# A helical minibinder against a Sphingomonadaceae GAF domain-containing protein

The binder covers a mostly helical surface on a GAF domain-containing protein from Sphingomonadaceae. Leucine, valine and alanine side chains form the hydrophobic middle of this patch, with glutamate, arginine and glutamine around its rim.

Target sequence, possibly one domain of the protein: MDVREARRVAALHDYDILDTPREAAFDEVANLAARLCGTSIAVVNLIDADRQFFKAEVGLDVRETPLETSFCAKAILEDDFLLVPDARLDPRFGCNPLVTGDPHLRFYAGALLKTDDGLPIGTLCVLDTEPRTLTELQQQALKVLANQVWAS

Starting binder, 83 residues: QELSVEEYVDILKDLVSFLEREGGDIDPEDVKIFFEMMQELKKEAEEVLEKEGLKDKKEYKKVLEEVDKAALEFFNKFLKKNQ

Structure prediction before any mutation:
Amino acid sequence: MDVREARRVAALHDYDILDTPREAAFDEVANLAARLCGTSIAVVNLIDADRQFFKAEVGLDVRETPLETSFCAKAILEDDFLLVPDARLDPRFGCNPLVTGDPHLRFYAGALLKTDDGLPIGTLCVLDTEPRTLTELQQQALKVLANQVWAS
Amino acid sequence: QELSVEEYVDILKDLVSFLEREGGDIDPEDVKIFFEMMQELKKEAEEVLEKEGLKDKKEYKKVLEEVDKAALEFFNKFLKKNQ
Repeated sequence: MDVREARRVAALHDYDILDTPREAAFDEVANLAARLCGTSIAVVNLIDADRQFFKAEVGLDVRETPLETSFCAKAILEDDFLLVPDARLDPRFGCNPLVTGDPHLRFYAGALLKTDDGLPIGTLCVLDTEPRTLTELQQQALKVLANQVWAS
Repeated sequence: QELSVEEYVDILKDLVSFLEREGGDIDPEDVKIFFEMMQELKKEAEEVLEKEGLKDKKEYKKVLEEVDKAALEFFNKFLKKNQ
């Protein structure tokens, strides 16, 4: 585990993308994700060793948070995609402070950002304070946007 | 959550702009996903337009047609490039 995590974090650091200014290309993808999925929040999120860094965000007003309450930290453990229609009903998130308190998150969907050799370094994700579902087409669109934003 | 016709039009315009800039760098199968998404959004916008009695409003109908044209031109150009 430590070796795989070390490789993942090293790969992320090699992009020199952490703590960099906002860029229009990433902001555009976050905005599209929110609008196509009909959610109030969208993030291009990079999962560092001990924090998550928001390269782009809609609806959050912060650029970084700790990992302890991160939905995306759980998402990168999946093969491809994490869908949480109602976080209150999910054992992974039902007691999460972001669900039980402000901002009362309910919905999460996250598509992985991967390196060329498949290491999961982050997510393109959408969140909302109300329970939701996504159509298969919306889920596919989110995955394609994630691939496009990271392929550049 | 139900969207207004204006909100659908805004989403469609954003998607067209995105495809005009980035579509050449996206795999053909993935471009089809966005094209299908645009068709669904257009259909939903037309349903809202008709339900609210706005069906004959020239401005919205014209914008929807322009979006559809731009999407088809881009998709056809992309298919030719990848033959």

Binder helix 1 lies along target Glu28, Leu32, Arg35 and Leu36, while helix 2 follows the target from Leu137 to Leu145. The connecting loop meets target Gln148. Target residues are marked as such throughout; all other residues, and all substitutions, belong to the binder. Each candidate is built on, and compared with, the working design, the best one so far. Every structure and binding effect here is computed, and none is measured.

## The hydrophobic middle and its charged rim

With F34L, the complex is likely tighter than with the starting binder. Phe34 contacts target Val144 and Leu145, whereas Leu34 keeps only the valine, and Asp10 gains a backbone hydrogen bond to target Arg35. The smaller side chain may let the helices settle more comfortably. F34L enters the working design.

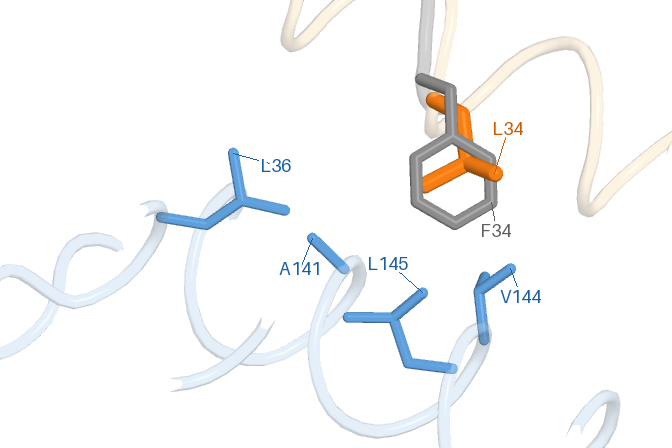
F34L beside target Leu36, Ala141, Val144 and Leu145, with the old side chain gray, the new one orange and target residues blue. These views use one predicted model apiece and draw its polar contacts as dashes; the text goes by what most predictions agree on, which may be fewer bonds.

R21E with E36Y: a worse predicted binder. The salt bridge from Arg21 to target Glu28 gives way to neighbouring negative charges, while Tyr36 rests on target Leu137 as Glu36 does. Repulsion is the likelier cause, though the pair does not isolate it.

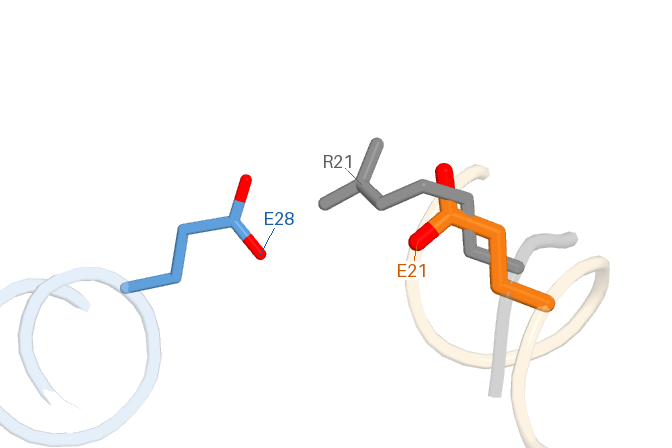
R21E beside target Glu28.

Relative to the working design, I11T with L15W is predicted to give a poorer binder. Thr11 retains the contact with target Arg35, and Trp15 extends beyond target Leu32 and Leu36 to target Leu145. The indole may be too bulky, or threonine may cover the arginine less well.

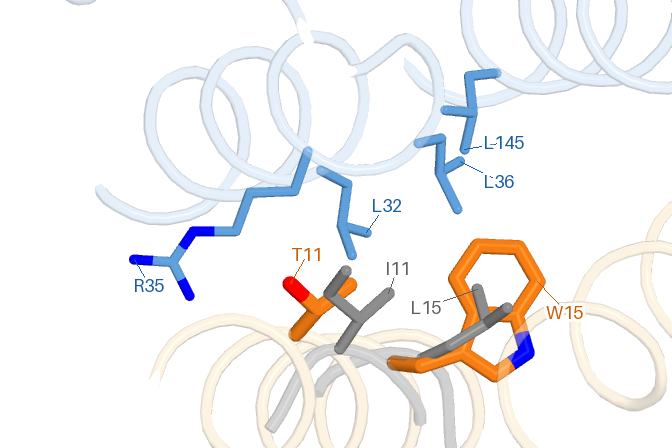
L15W and I11T with target Leu32, Arg35, Leu36 and Leu145.

The binding outlook for D30L is likely strongly negative. Asp30 touches target Val144; leucine also reaches target Leu145 and Gln148. That glutamine gains backbone hydrogen bonds with Asp25 and Asp27 but loses its packing against Phe18 and Glu22, suggesting that a hydrophobic group here disturbs the fit around the loop.

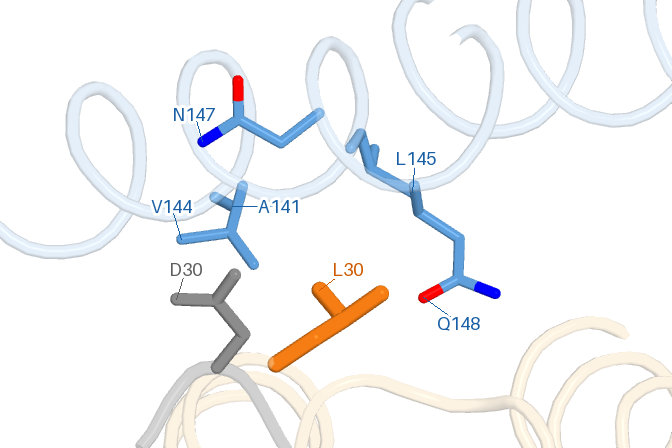
D30L with target Ala141, Val144, Leu145, Asn147 and Gln148.

L15F is expected to weaken binding. Leu15 spans target Leu32 and Leu36, while phenylalanine meets only the latter. Hydrophobicity alone seems insufficient: a flat ring probably fits these leucines less well than a branched aliphatic chain.

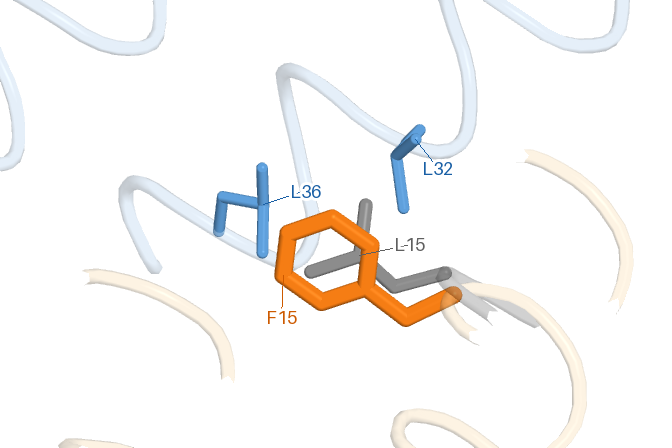
L15F beside target Leu32 and Leu36.

The complex bearing L15R and R21H is likely far looser than that of the working design. The binder cannot be placed reliably, so what replaces the packing of Leu15 and the salt bridge of Arg21 is unknown. Burying a charge against target Leu32 and Leu36 is a plausible cost.

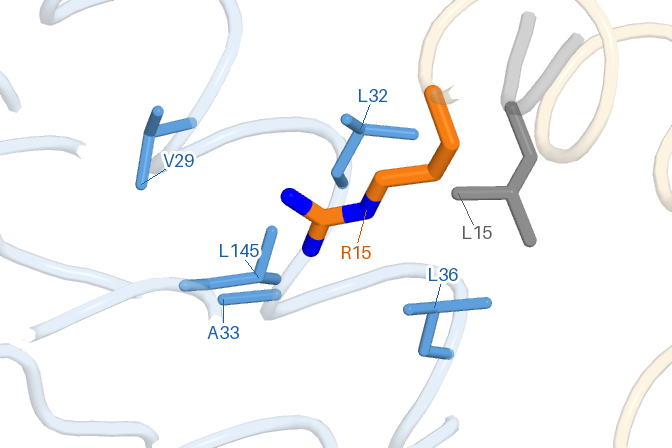
L15R, laid onto the earlier design's pose, with target Val29, Leu32, Ala33, Leu36 and Leu145.

L15N with F18L: a much worse binder in the prediction, again with no dependable placement. In the working design, Leu15 and Phe18 together cover target Leu32, Leu36 and Leu145. A polar amide beside a smaller side chain probably covers these leucines poorly, although the effects cannot be separated.

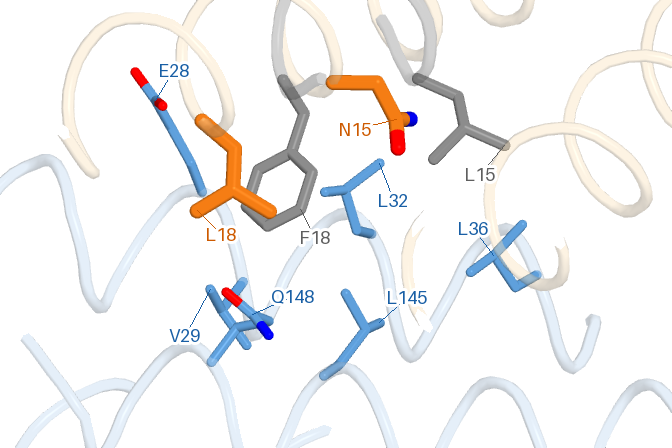
F18L and L15N with target Glu28, Val29, Leu32, Leu36, Leu145 and Gln148.

Compared with the working design, R21D with I33T makes a poorer predicted binder. Asp21 has no lasting contact to replace the bridge to target Glu28, and Glu22 loses its hold on target Gln148. Thr33 still meets target Gln140 and Val144, but with less nonpolar surface than isoleucine. Either substitution could contribute.

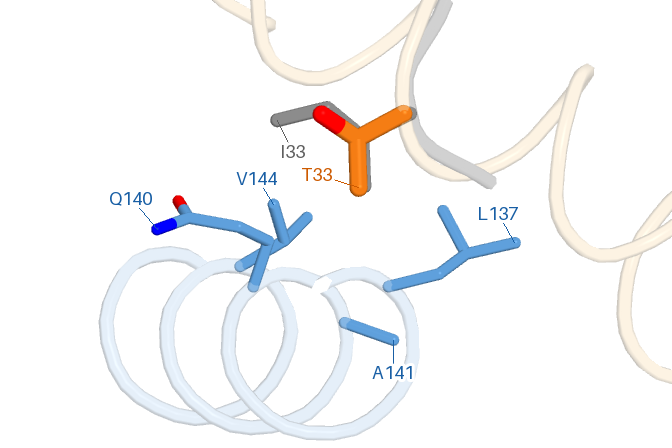
I33T with target Leu137, Gln140, Ala141 and Val144.

For I11R, the predicted outlook is strongly negative. Arg11 lies against target Arg35 as isoleucine does and adds a hydrogen bond to its backbone, while Phe18 and Glu22 lose packing against target Gln148. Bringing positive charges together may cost more than the new bond returns.

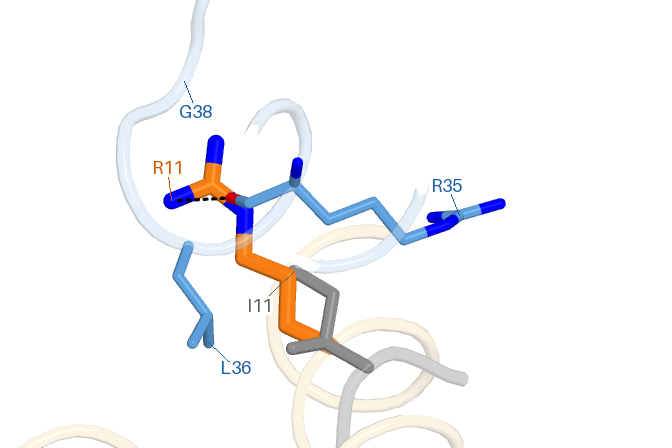
I11R with target Arg35, Leu36 and Gly38.

## The target's Val144 face and neighbouring leucines

D30S with I33V makes little difference to computed binding, and the working design stays as it is. Ser30 keeps the contact with target Val144; Val33 keeps target Gln140 and Val144 and adds target Ala141. The pair may be tolerated because position 30 stays polar and position 33 stays hydrophobic and beta-branched.

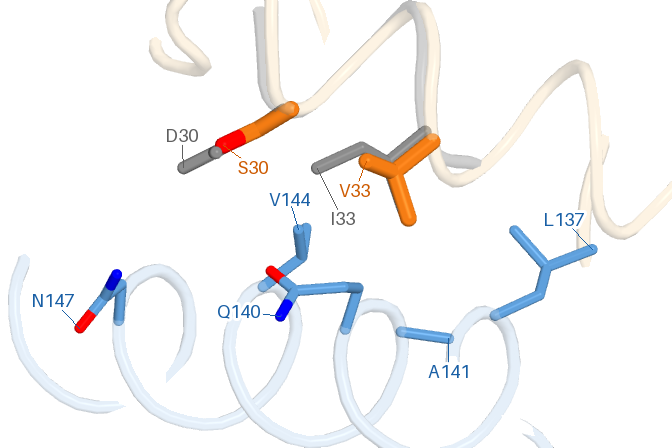
I33V and D30S with target Leu137, Gln140, Ala141, Val144 and Asn147.

With L15K, the complex is likely much looser. Leucine sits against target Leu32 and Leu36, but the lysine variant has no trustworthy bound arrangement. As a lone substitution, it supports the inference that this nonpolar spot cannot accommodate a charge.

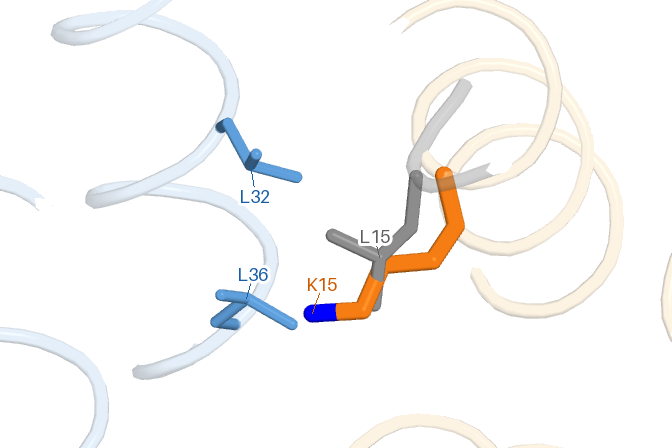
L15K beside target Leu32 and Leu36.

F18Y with I33L: a far worse predicted binder. Tyr18 keeps the ring's contacts with target Leu32, Leu145 and Gln148 and adds target Glu28 and Val29. Leu33 still meets target Gln140 and Val144, but Glu22 loses its hydrogen bond to target Gln148. The added hydroxyl may be awkward to bury, though Leu33 could also be responsible.

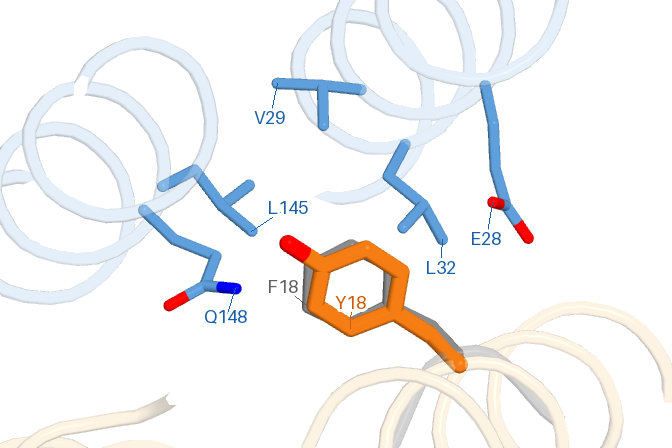
F18Y with target Glu28, Val29, Leu32, Leu145 and Gln148.

Relative to the working design, R21H with E22M gives a roughly equivalent predicted binder and is not kept. His21 gives up the bridge to target Glu28. Met22 leans on target Gln148 without glutamate's hydrogen bond, while Gly23 gains a backbone hydrogen bond there. These rim interactions appear replaceable.

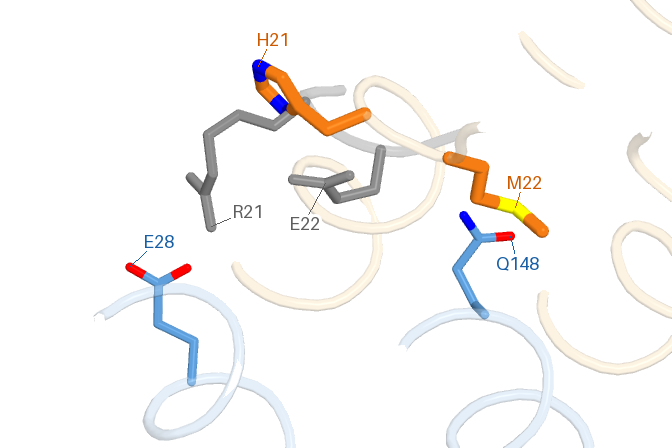
E22M and R21H with target Glu28 and Gln148.

The outlook for I33L alone is likely strongly negative. The side chain keeps target Gln140 but shifts from target Val144 to target Leu137. Leucine branches farther from the backbone than isoleucine, so shape probably matters here. This substitution could also account for the result of its pairing with F18Y, leaving tyrosine's own effect unresolved.

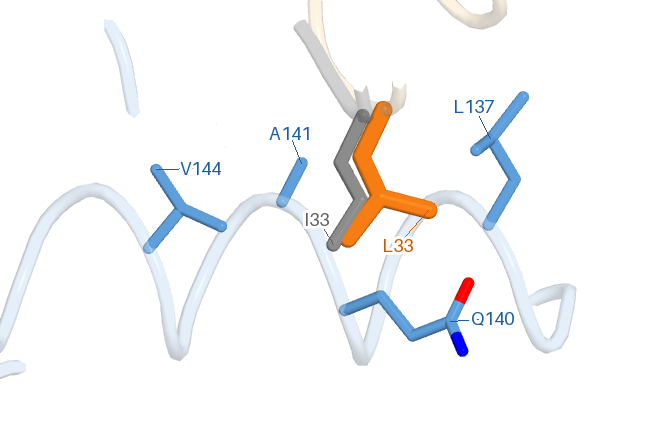
I33L with target Leu137, Gln140, Ala141 and Val144.

## The flanks at target Arg35 and Gln140 to Gln148

D14N with I26M leaves predicted binding about the same and is not carried forward. Asn14 only grazes target Leu32 and Arg35, but Asp10 takes over the salt bridge to that arginine, which may compensate. Met26 rests against target Gln148 as isoleucine does.

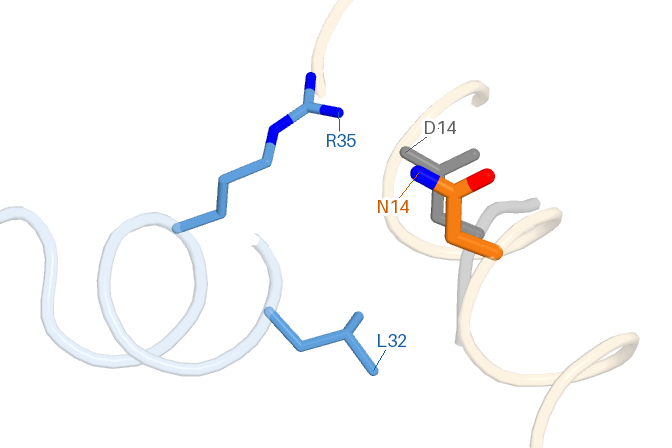
D14N beside target Leu32 and Arg35.

The complex with I33F and L41I is likely far looser than that of the working design. Phe33 adds target Leu137 and Ala141 to isoleucine's contacts, while Glu36 loses its contact with target Leu137. Position 41 only brushes target Leu36 either way. Crowding by the ring is plausible, but the pair does not prove it.

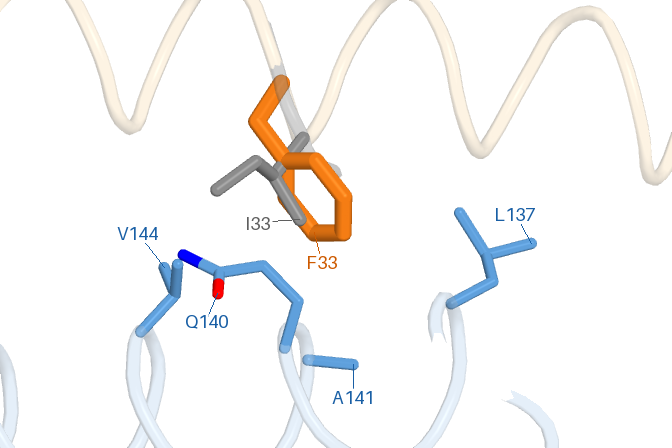
I33F with target Leu137, Gln140, Ala141 and Val144.

I11L with D25K: a better predicted binder. Leu11 keeps target Arg35 and also reaches target Leu36, while Lys25 lightly touches target Gln148, where Asp25 has no stable contact. Leu34 gains target Ala141, and Met37 gains target Gln138. Broader hydrophobic coverage may help, though neither substitution is tested alone. The backbone hydrogen bond between Asp10 and target Arg35 disappears, as in many poorer candidates, so it seems dispensable. Both substitutions join the working design.

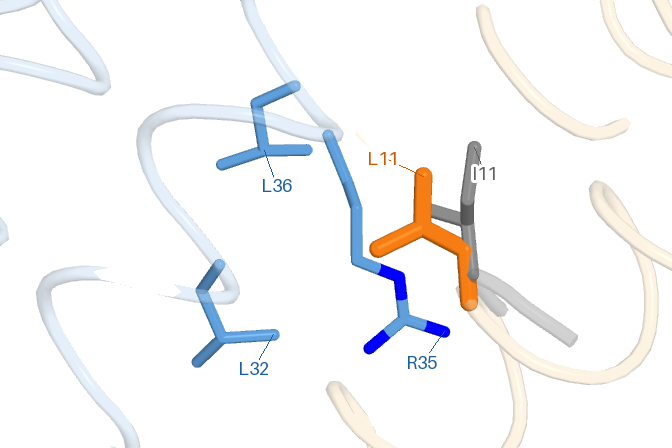
I11L with target Leu32, Arg35 and Leu36.

The binding outlook for E7Q is likely neutral, and it is not kept. Glutamate and glutamine both only skim target Arg35, so the charge at this peripheral position seems to matter little.

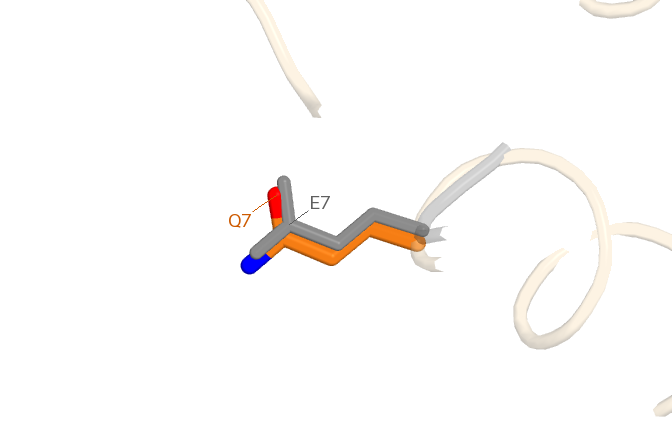
E7Q, with no target residue close enough to be drawn.

D30E is expected to leave binding about the same. Glu30 retains the contact with target Val144 and adds a hydrogen bond to target Asn147. Such a rim bond may gain little because it competes with water. The working design keeps Asp30.

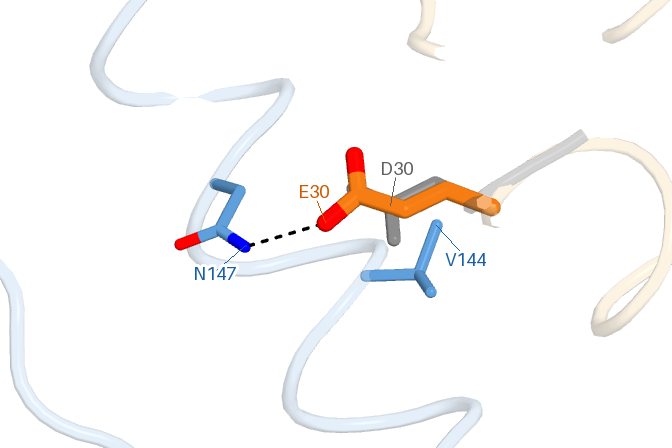
D30E beside target Val144 and Asn147.

## The whole interface

The best design overall carries I11L, D25K and F34L. It is predicted to bind far better than the starting binder, and its interface is modelled with confidence.

Final sequence: QELSVEEYVDLLKDLVSFLEREGGKIDPEDVKILFEMMQELKKEAEEVLEKEGLKDKKEYKKVLEEVDKAALEFFNKFLKKNQ

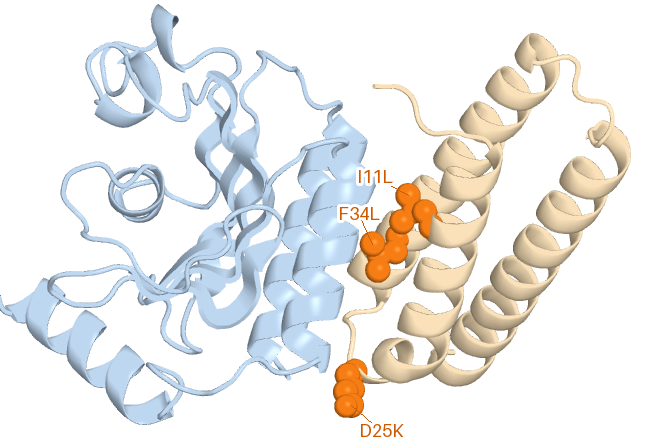
The final complex, with the target pale blue, the binder pale orange and side chains that differ from the start as orange spheres.

The predictions favor a hydrophobic core of closely fitting side chains. On helix 1, that means Leu15 against target Leu32 and Leu36, flanked by Phe18 and by Leu11, whose gain is seen only together with Lys25. On helix 2, they favor leucine over phenylalanine at 34 and a beta-branched hydrophobic residue at 33, both against target Val144. Met37, never varied, covers target Leu36 and Leu137.

At the rim, the predictions favor a polar residue at 30. Asp14, Arg21 and Glu22 complement target Arg35, Glu28 and Gln148 respectively, though each can be replaced in a paired candidate with little predicted change. The choices to avoid, by these predictions, are charged or aromatic residues at 15, arginine at 11, and leucine at 30 or 33. Paired substitutions also cast doubt on asparagine at 15, acids at 21, and threonine or phenylalanine at 33.